# Mutating a nanobody against a serine/threonine protein kinase

Target, a eukaryotic non-specific serine/threonine protein kinase (possibly only one domain): MIEGRMHDEKVDLWSLGVLCYEFLVGKPPFETNTYQETYQRISRVEYTFPDFVTEGARDLISRLLLHNPSQRSTLREVLKHPWITANSSKPNCQKGKESTSKQS

Starting nanobody (VHH): QVKLEESGGGLVQAGGSLRLSCAASGSSLYLFPEGWFRQAPGKEREFVADISILYGGPYYADSVKGRFTIYRDNYKNTVYLQMNSLKPEDTAVYYCNAKDYYIGYHYWGQGTQVTVSS

Backbone model:
Amino acid sequence: MIEGRMHDEKVDLWSLGVLCYEFLVGKPPFETNTYQETYQRISRVEYTFPDFVTEGARDLISRLLLHNPSQRSTLREVLKHPWITANSSKPNCQKGKESTSKQS
Amino acid sequence: QVKLEESGGGLVQAGGSLRLSCAASGSSLYLFPEGWFRQAPGKEREFVADISILYGGPYYADSVKGRFTIYRDNYKNTVYLQMNSLKPEDTAVYYCNAKDYYIGYHYWGQGTQVTVSS
């Protein structure tokens, strides 16, 4: 809340980044066996891509998994991202919460 | 199975101190307690303090700044609220808020009563 923490009317784009990564890689970024290590990886934005992840996908995900929410891509920017427009008919990363909202 | 365990509330005299704790656990290793809100009878829930992985902190409501301190123990996945110099106006149910950084949802605790007698 106060300002940007409690009421994020924008889609939670961090979670969209996590979903995109998991969809492409088969496991989420930051995966560990403890809360402490997971916290540290998230706070440092510490993750890596397997070699098969394309540059377009890496660019999109890196724009979503940013430490400061004000620096993340907006939903509008995500929908215009070249990787998204080139792959919009495929069942992969689909704008996170926005897709979930449509189904409910 | 998300579980938020709040503790540390109770009755205290004005000028006294309490420490609230909120431990998060469950099947998600992405779930972290981050802050506290409170609600007095007949009033709206209001922000007290938070400390967030992504948004930073600590941040405090003006009414508690200088008296309350929020901090984390990452090993225990617990956030604490040290409340000093308590006033009767601090009387409320205090709610922990946690965020799951995998699914993006916020979870609320059940609340713990803090009562400050004058």

Residues are numbered sequentially along each chain, without an antibody numbering scheme. All structures and outcomes here come from computation, and none has been measured.

The site spans several target helices and the loops beside them. In the starting model, the binder's CDR1 lies against target P28, P29 and the stretch from N33 to Y39. CDR2 reaches target R5, W14, Y39, I42, S43, H67 and P69, while CDR3 meets D12, W14, S15, V18, E22, P28 and I42. Each mutant is made from the running best and compared with it.

## I103N

The modelled interface improves with I103N in CDR3. Isoleucine and asparagine both only graze target S15, so the local contacts do not explain the gain. The visible changes are in CDR2, where binder L54 picks up target I42, and binder Y55 trades its contact with target R5 for a hydrogen bond to target R72. A polar side chain may simply suit this lightly engaged position better. I103N becomes the running best.

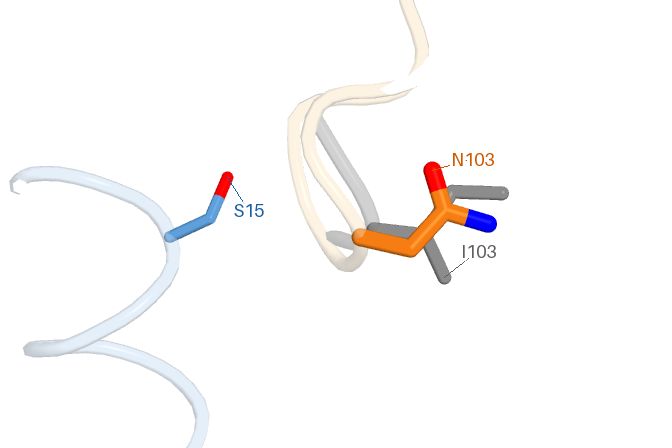
I103N beside target S15, with the old side chain in gray, the new one in orange and target residues in blue. These views use one predicted model apiece and draw its polar contacts as dashes; a bond that most other predictions lack is treated as absent in the text.

## Y101I

Y101I, also in CDR3, sharply reduces predicted binding. The tyrosine rests against target W14 and I42 and makes a backbone hydrogen bond to W14. Isoleucine keeps only the I42 contact, and the pose shifts. Binder Y30 loses its hydrogen bond to the target P29 backbone, while binder I53 and L54 lose target S43 and I42, respectively. Isoleucine branches at its beta carbon, and bulk so close to the main chain may unsettle the loop. Y101 stays.

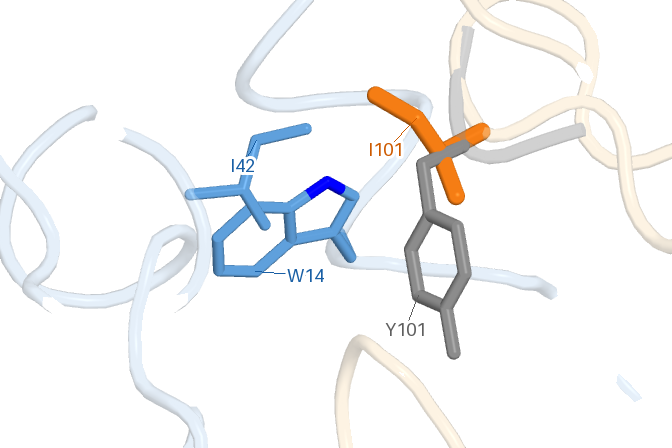
Y101I with target W14 and I42.

## D50M

The calculation disfavors D50M in CDR2. The aspartate forms a salt bridge with target R5 in the starting model but has no stable partner in the running best. Methionine reaches target M1, yet binder L54 loses target I42 and binder Y55 loses its hydrogen bond to target R72. The added nonpolar contact apparently does not make up for disturbing the rest of the loop, and D50 is kept.

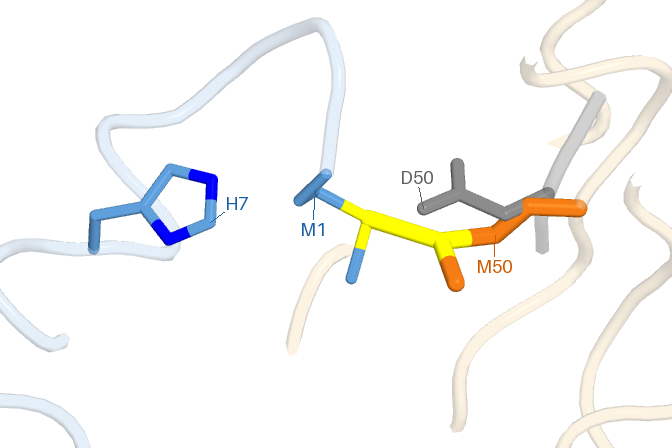
D50M with target M1 and H7.

## L54H

Predicted binding is improved by L54H in CDR2. Leucine lies against target W14, I42 and H67. Histidine keeps W14 and H67, gives up I42, and both touches and hydrogen-bonds to target R72, which binder Y55 no longer bonds to. This patch mixes aromatic surface with polar groups, and an imidazole ring can plausibly satisfy both. The running best is now L54H/I103N.

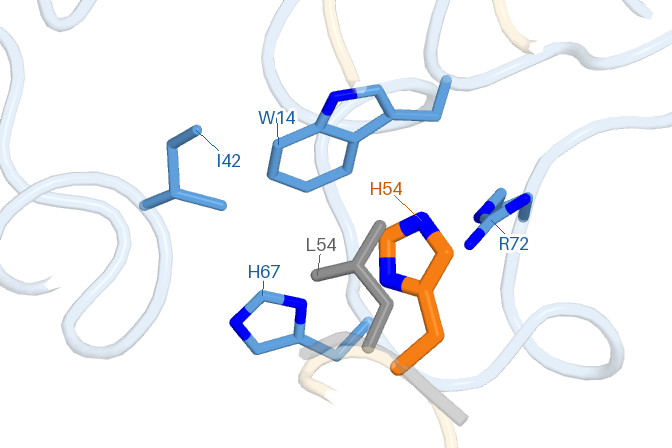
L54H with target W14, I42, H67 and R72.

## L29P

With L29P in CDR1, the modelled interface deteriorates severely. Leucine covers target N33, T34 and Y35, whereas proline only brushes Y35 and T38. Proline has less reach, lacks an amide hydrogen and restricts the backbone, so both lost packing and a distorted loop may contribute. The mutation is dropped.

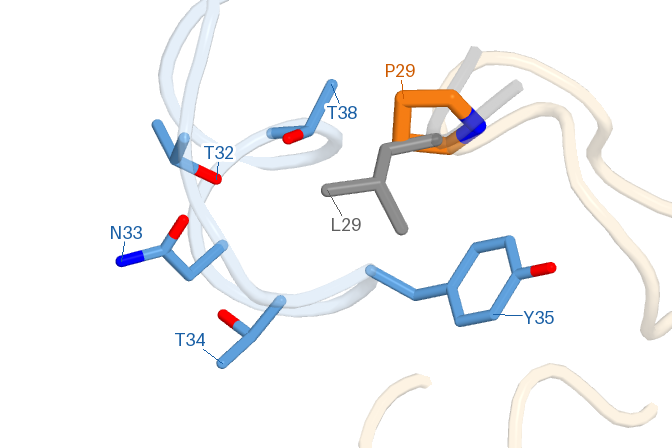
L29P with target T32, N33, T34, Y35 and T38.

## H54I

H54I reduces predicted binding. Isoleucine still touches target W14 and H67, but the contact and hydrogen bond with target R72 disappear. Binder F32 also loses target I42, and binder Y101 loses its backbone bond to target W14. Since leucine also trails histidine, a purely aliphatic side chain seems a poorer match for this partly polar patch. H54 remains.

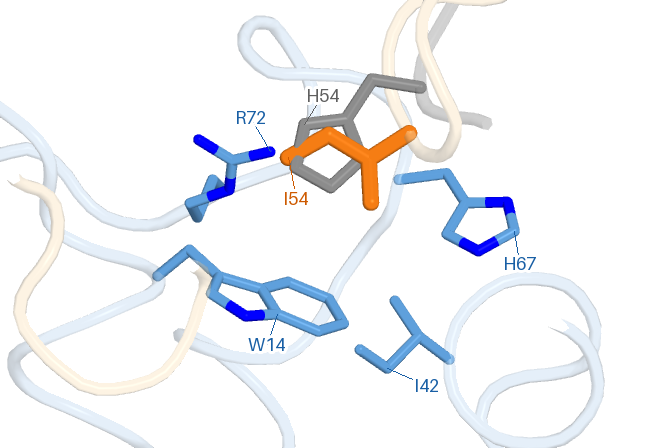
H54I with target W14, I42, H67 and R72.

## Y55N

Y55N in CDR2 leaves predicted binding essentially unchanged. Tyrosine lies against target R5 and P69, and the shorter asparagine makes no lasting contact. These tyrosine contacts therefore appear to contribute little. With nothing gained, the running best keeps Y55.

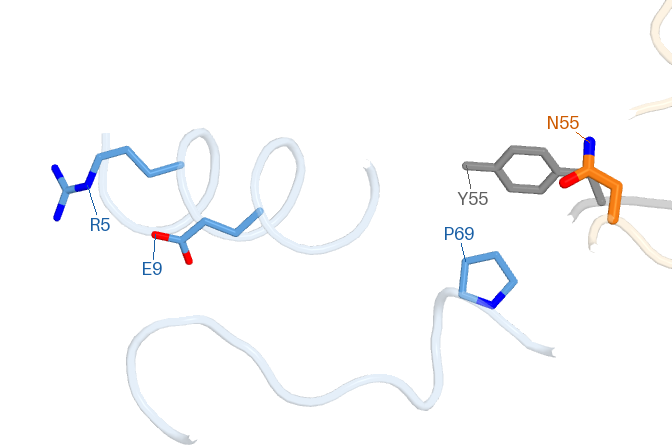
Y55N with target R5, E9 and P69.

## L31A

The calculation is indifferent to L31A in CDR1. Both side chains make only glancing contact with target Y35, so trimming the leucine probably removes little from the interface. The mutation is not carried forward.

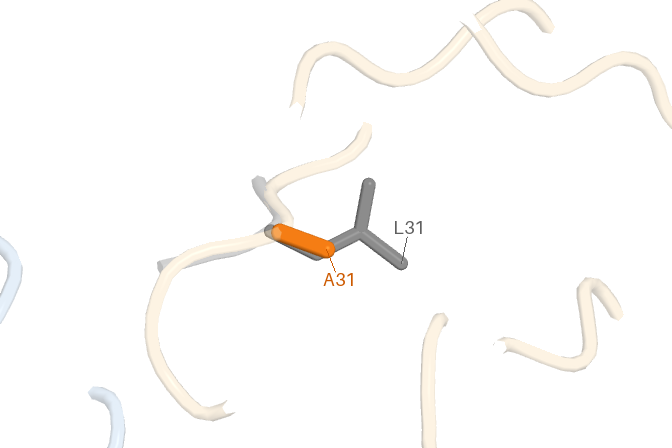
L31A, with no target residue close enough to be drawn.

## H54R

Predicted binding holds about level with H54R. Arginine keeps target H67, loses W14 and the hydrogen bond to target R72, and places its positive charge near that same arginine. Elsewhere, binder Y30 gains a hydrogen bond to the target E31 backbone, which may offset some of the cost. The contacts do not fully explain this tolerance, but it suggests that the bond to target R72 is dispensable. Histidine is retained.

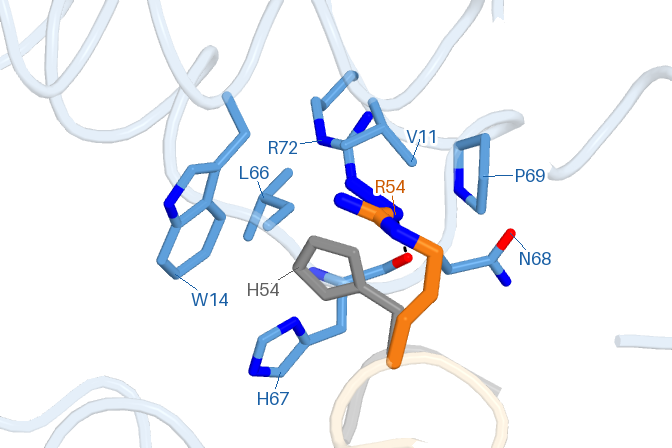
H54R with target V11, W14, L66, H67, N68, P69 and R72.

## Y101L

The modelled interface neither improves nor deteriorates appreciably with Y101L. Leucine preserves what tyrosine does in the running best, namely the backbone hydrogen bond to target W14 and the contact with I42. Binder Y30 gains a bond to the target E31 backbone, while binder F32 loses target I42 and binder H54 lets go of target R72. An aromatic ring seems unnecessary here. The contrast with the isomeric isoleucine, though tried on an earlier running best, points to side-chain shape. Y101 is kept.

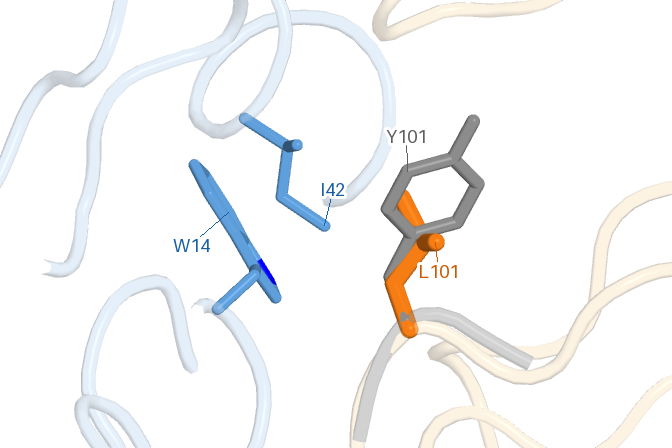
Y101L with target W14 and I42.

## Y101V

Y101V is disfavored by the calculation. Valine keeps the backbone bond to target W14 and touches both W14 and I42. Binder H54 loses its hold on target R72, but that also happens with Y101L at no evident cost, so the contacts alone do not account for the result. Valine shares beta branching with isoleucine, which strengthens the inference that this position dislikes bulk beside the backbone. The mutant is set aside.

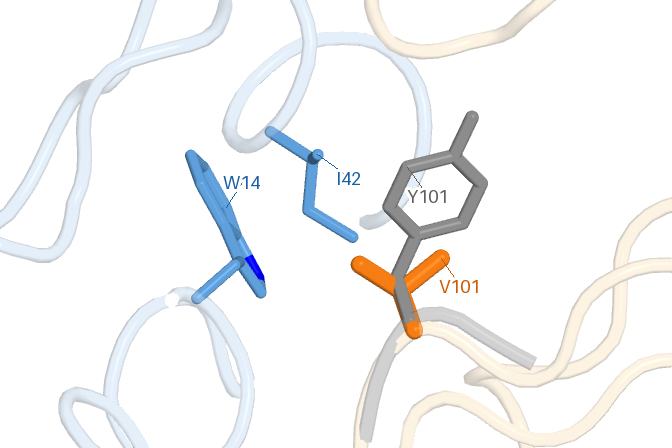
Y101V with target W14 and I42.

## Y101M

Y101M makes little difference to predicted binding. Methionine holds the backbone bond to target W14 and lies against W14 and I42. Binder Y30 and N103 gain hydrogen bonds involving the backbone, to target E31 and S15 respectively, while binder H54 no longer leans on target R72. Like tyrosine and leucine, methionine is unbranched at the beta carbon, which fits the pattern. The running best is unchanged.

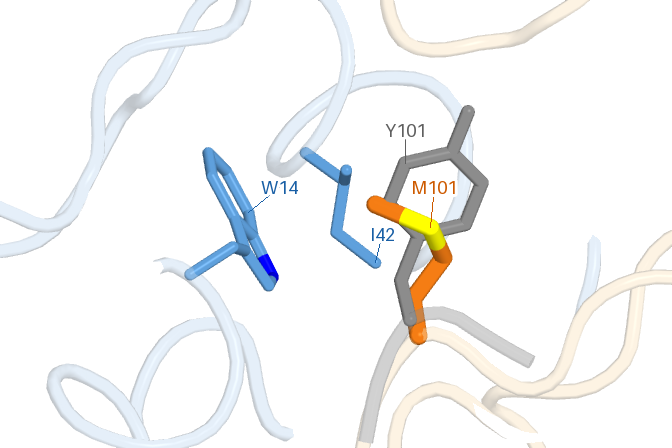
Y101M with target W14 and I42.

## S28A

The calculation strongly disfavors S28A in CDR1. Serine makes a backbone hydrogen bond to target Y35, whereas alanine has no stable contact and the nanobody adopts a different pose. Alanine has the same backbone atoms, so the effect is probably indirect: the serine hydroxyl may help hold CDR1 in the shape that presents this bond. S28 stays.

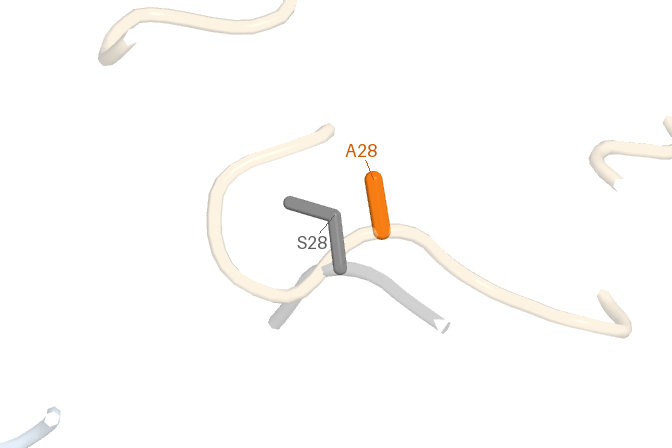
S28A, with the old binder laid onto the new pose and no target residue close enough to be drawn.

## H54D

With H54D, predicted binding is about the same. Aspartate gives up histidine's packing, including that against target W14, but hydrogen-bonds to target H67 and forms a salt bridge with target R72. Binder I53 gains target H67, and binder G104 loses its backbone bond to target S15. Since aspartate and arginine both match histidine, polarity seems to matter more here than the sign of the charge. H54 is kept.

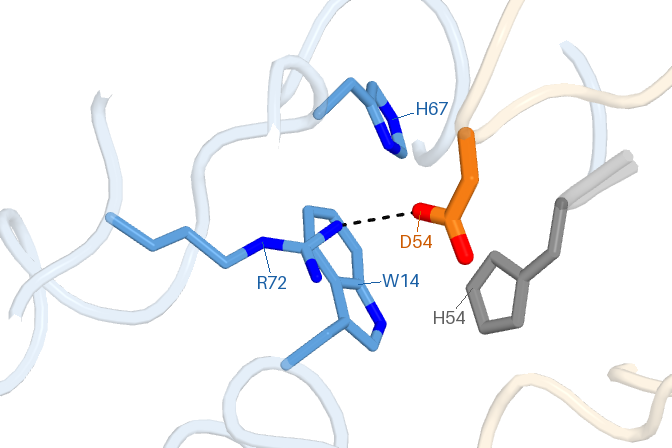
H54D with target W14, H67 and R72.

## Y59H

Y59H in CDR2 is favored by the calculation. Tyrosine has no persistent target contact, and histidine only skims target I2. Binder H54 meanwhile loses its packing against target R72. These small changes do not explain the improvement, which may arise indirectly through the shape of CDR2. The running best becomes L54H/Y59H/I103N.

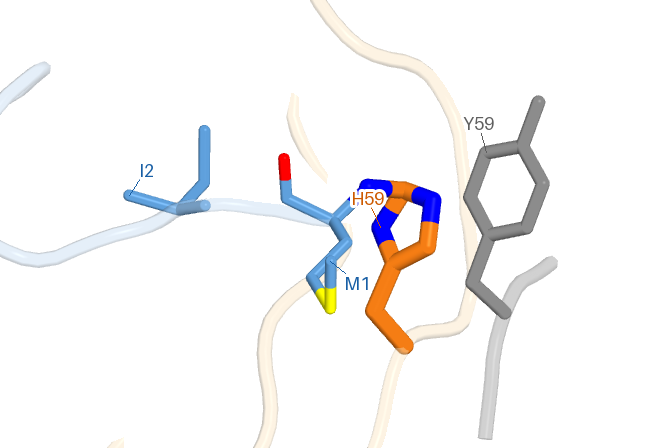
Y59H with target M1 and I2.

## L29R

The modelled interface deteriorates with L29R. Arginine keeps leucine's contacts with target N33, T34 and Y35 and adds a hydrogen bond to the N33 backbone, while binder H54 loses a hydrogen bond to target H67. The new bond may not repay the cost of placing a flexible, charged side chain where a compact nonpolar one sits. L29 is retained.

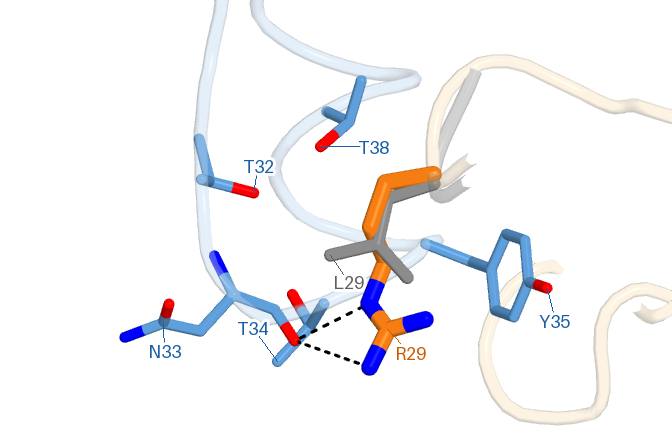
L29R with target T32, N33, T34, Y35 and T38.

## The final design

The overall best is L54H/Y59H/I103N: QVKLEESGGGLVQAGGSLRLSCAASGSSLYLFPEGWFRQAPGKEREFVADISIHYGGPHYADSVKGRFTIYRDNYKNTVYLQMNSLKPEDTAVYYCNAKDYYNGYHYWGQGTQVTVSS

Its predicted binding is much improved over the start, and its interface is modelled with confidence.

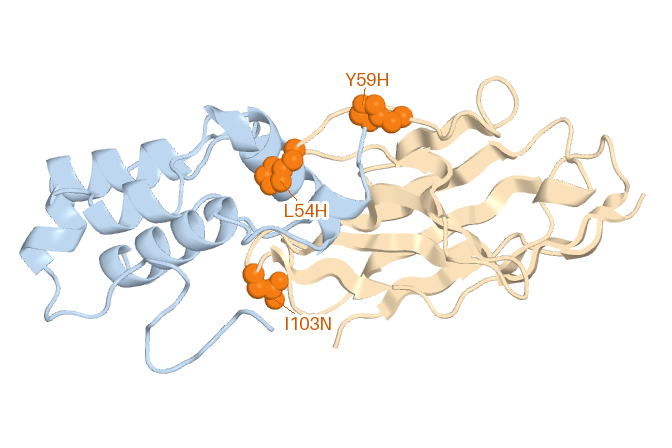
The whole final complex, with the target in pale blue, the binder in pale orange and the side chains that differ from the start as orange spheres.

## What the target wants from a binder

The predictions favor a CDR1 fitted closely around target Y35, with backbone hydrogen bonds from binder G26 and S28 and a leucine at 29 covering target N33 to Y35. Alanine at 28 and proline at 29 are strongly disfavored, and arginine at 29 is also best avoided.

At binder 101, beside target W14 and I42, the models prefer a sizeable hydrophobic side chain without beta branching. Tyrosine, leucine and methionine serve, while valine and especially isoleucine do not. At binder 54, facing target W14, H67 and R72, they prefer a polar residue: histidine, aspartate or arginine over leucine or isoleucine.

Other contacts in the final model are untested by mutation. Binder Y30, F32 and I53 supply aromatic and aliphatic surface around target T38, Y39 and I42. Binder K99 pairs with target D12, and binder Y102 lies against target V18 and P28 while hydrogen-bonding to E22.

At the margins, the predictions favor asparagine at binder 103 and histidine at 59, for reasons the contacts leave open. They tolerate smaller residues at 31 and 55, and favor aspartate over methionine at 50. An added contact or hydrogen bond is not by itself a sign of better predicted binding.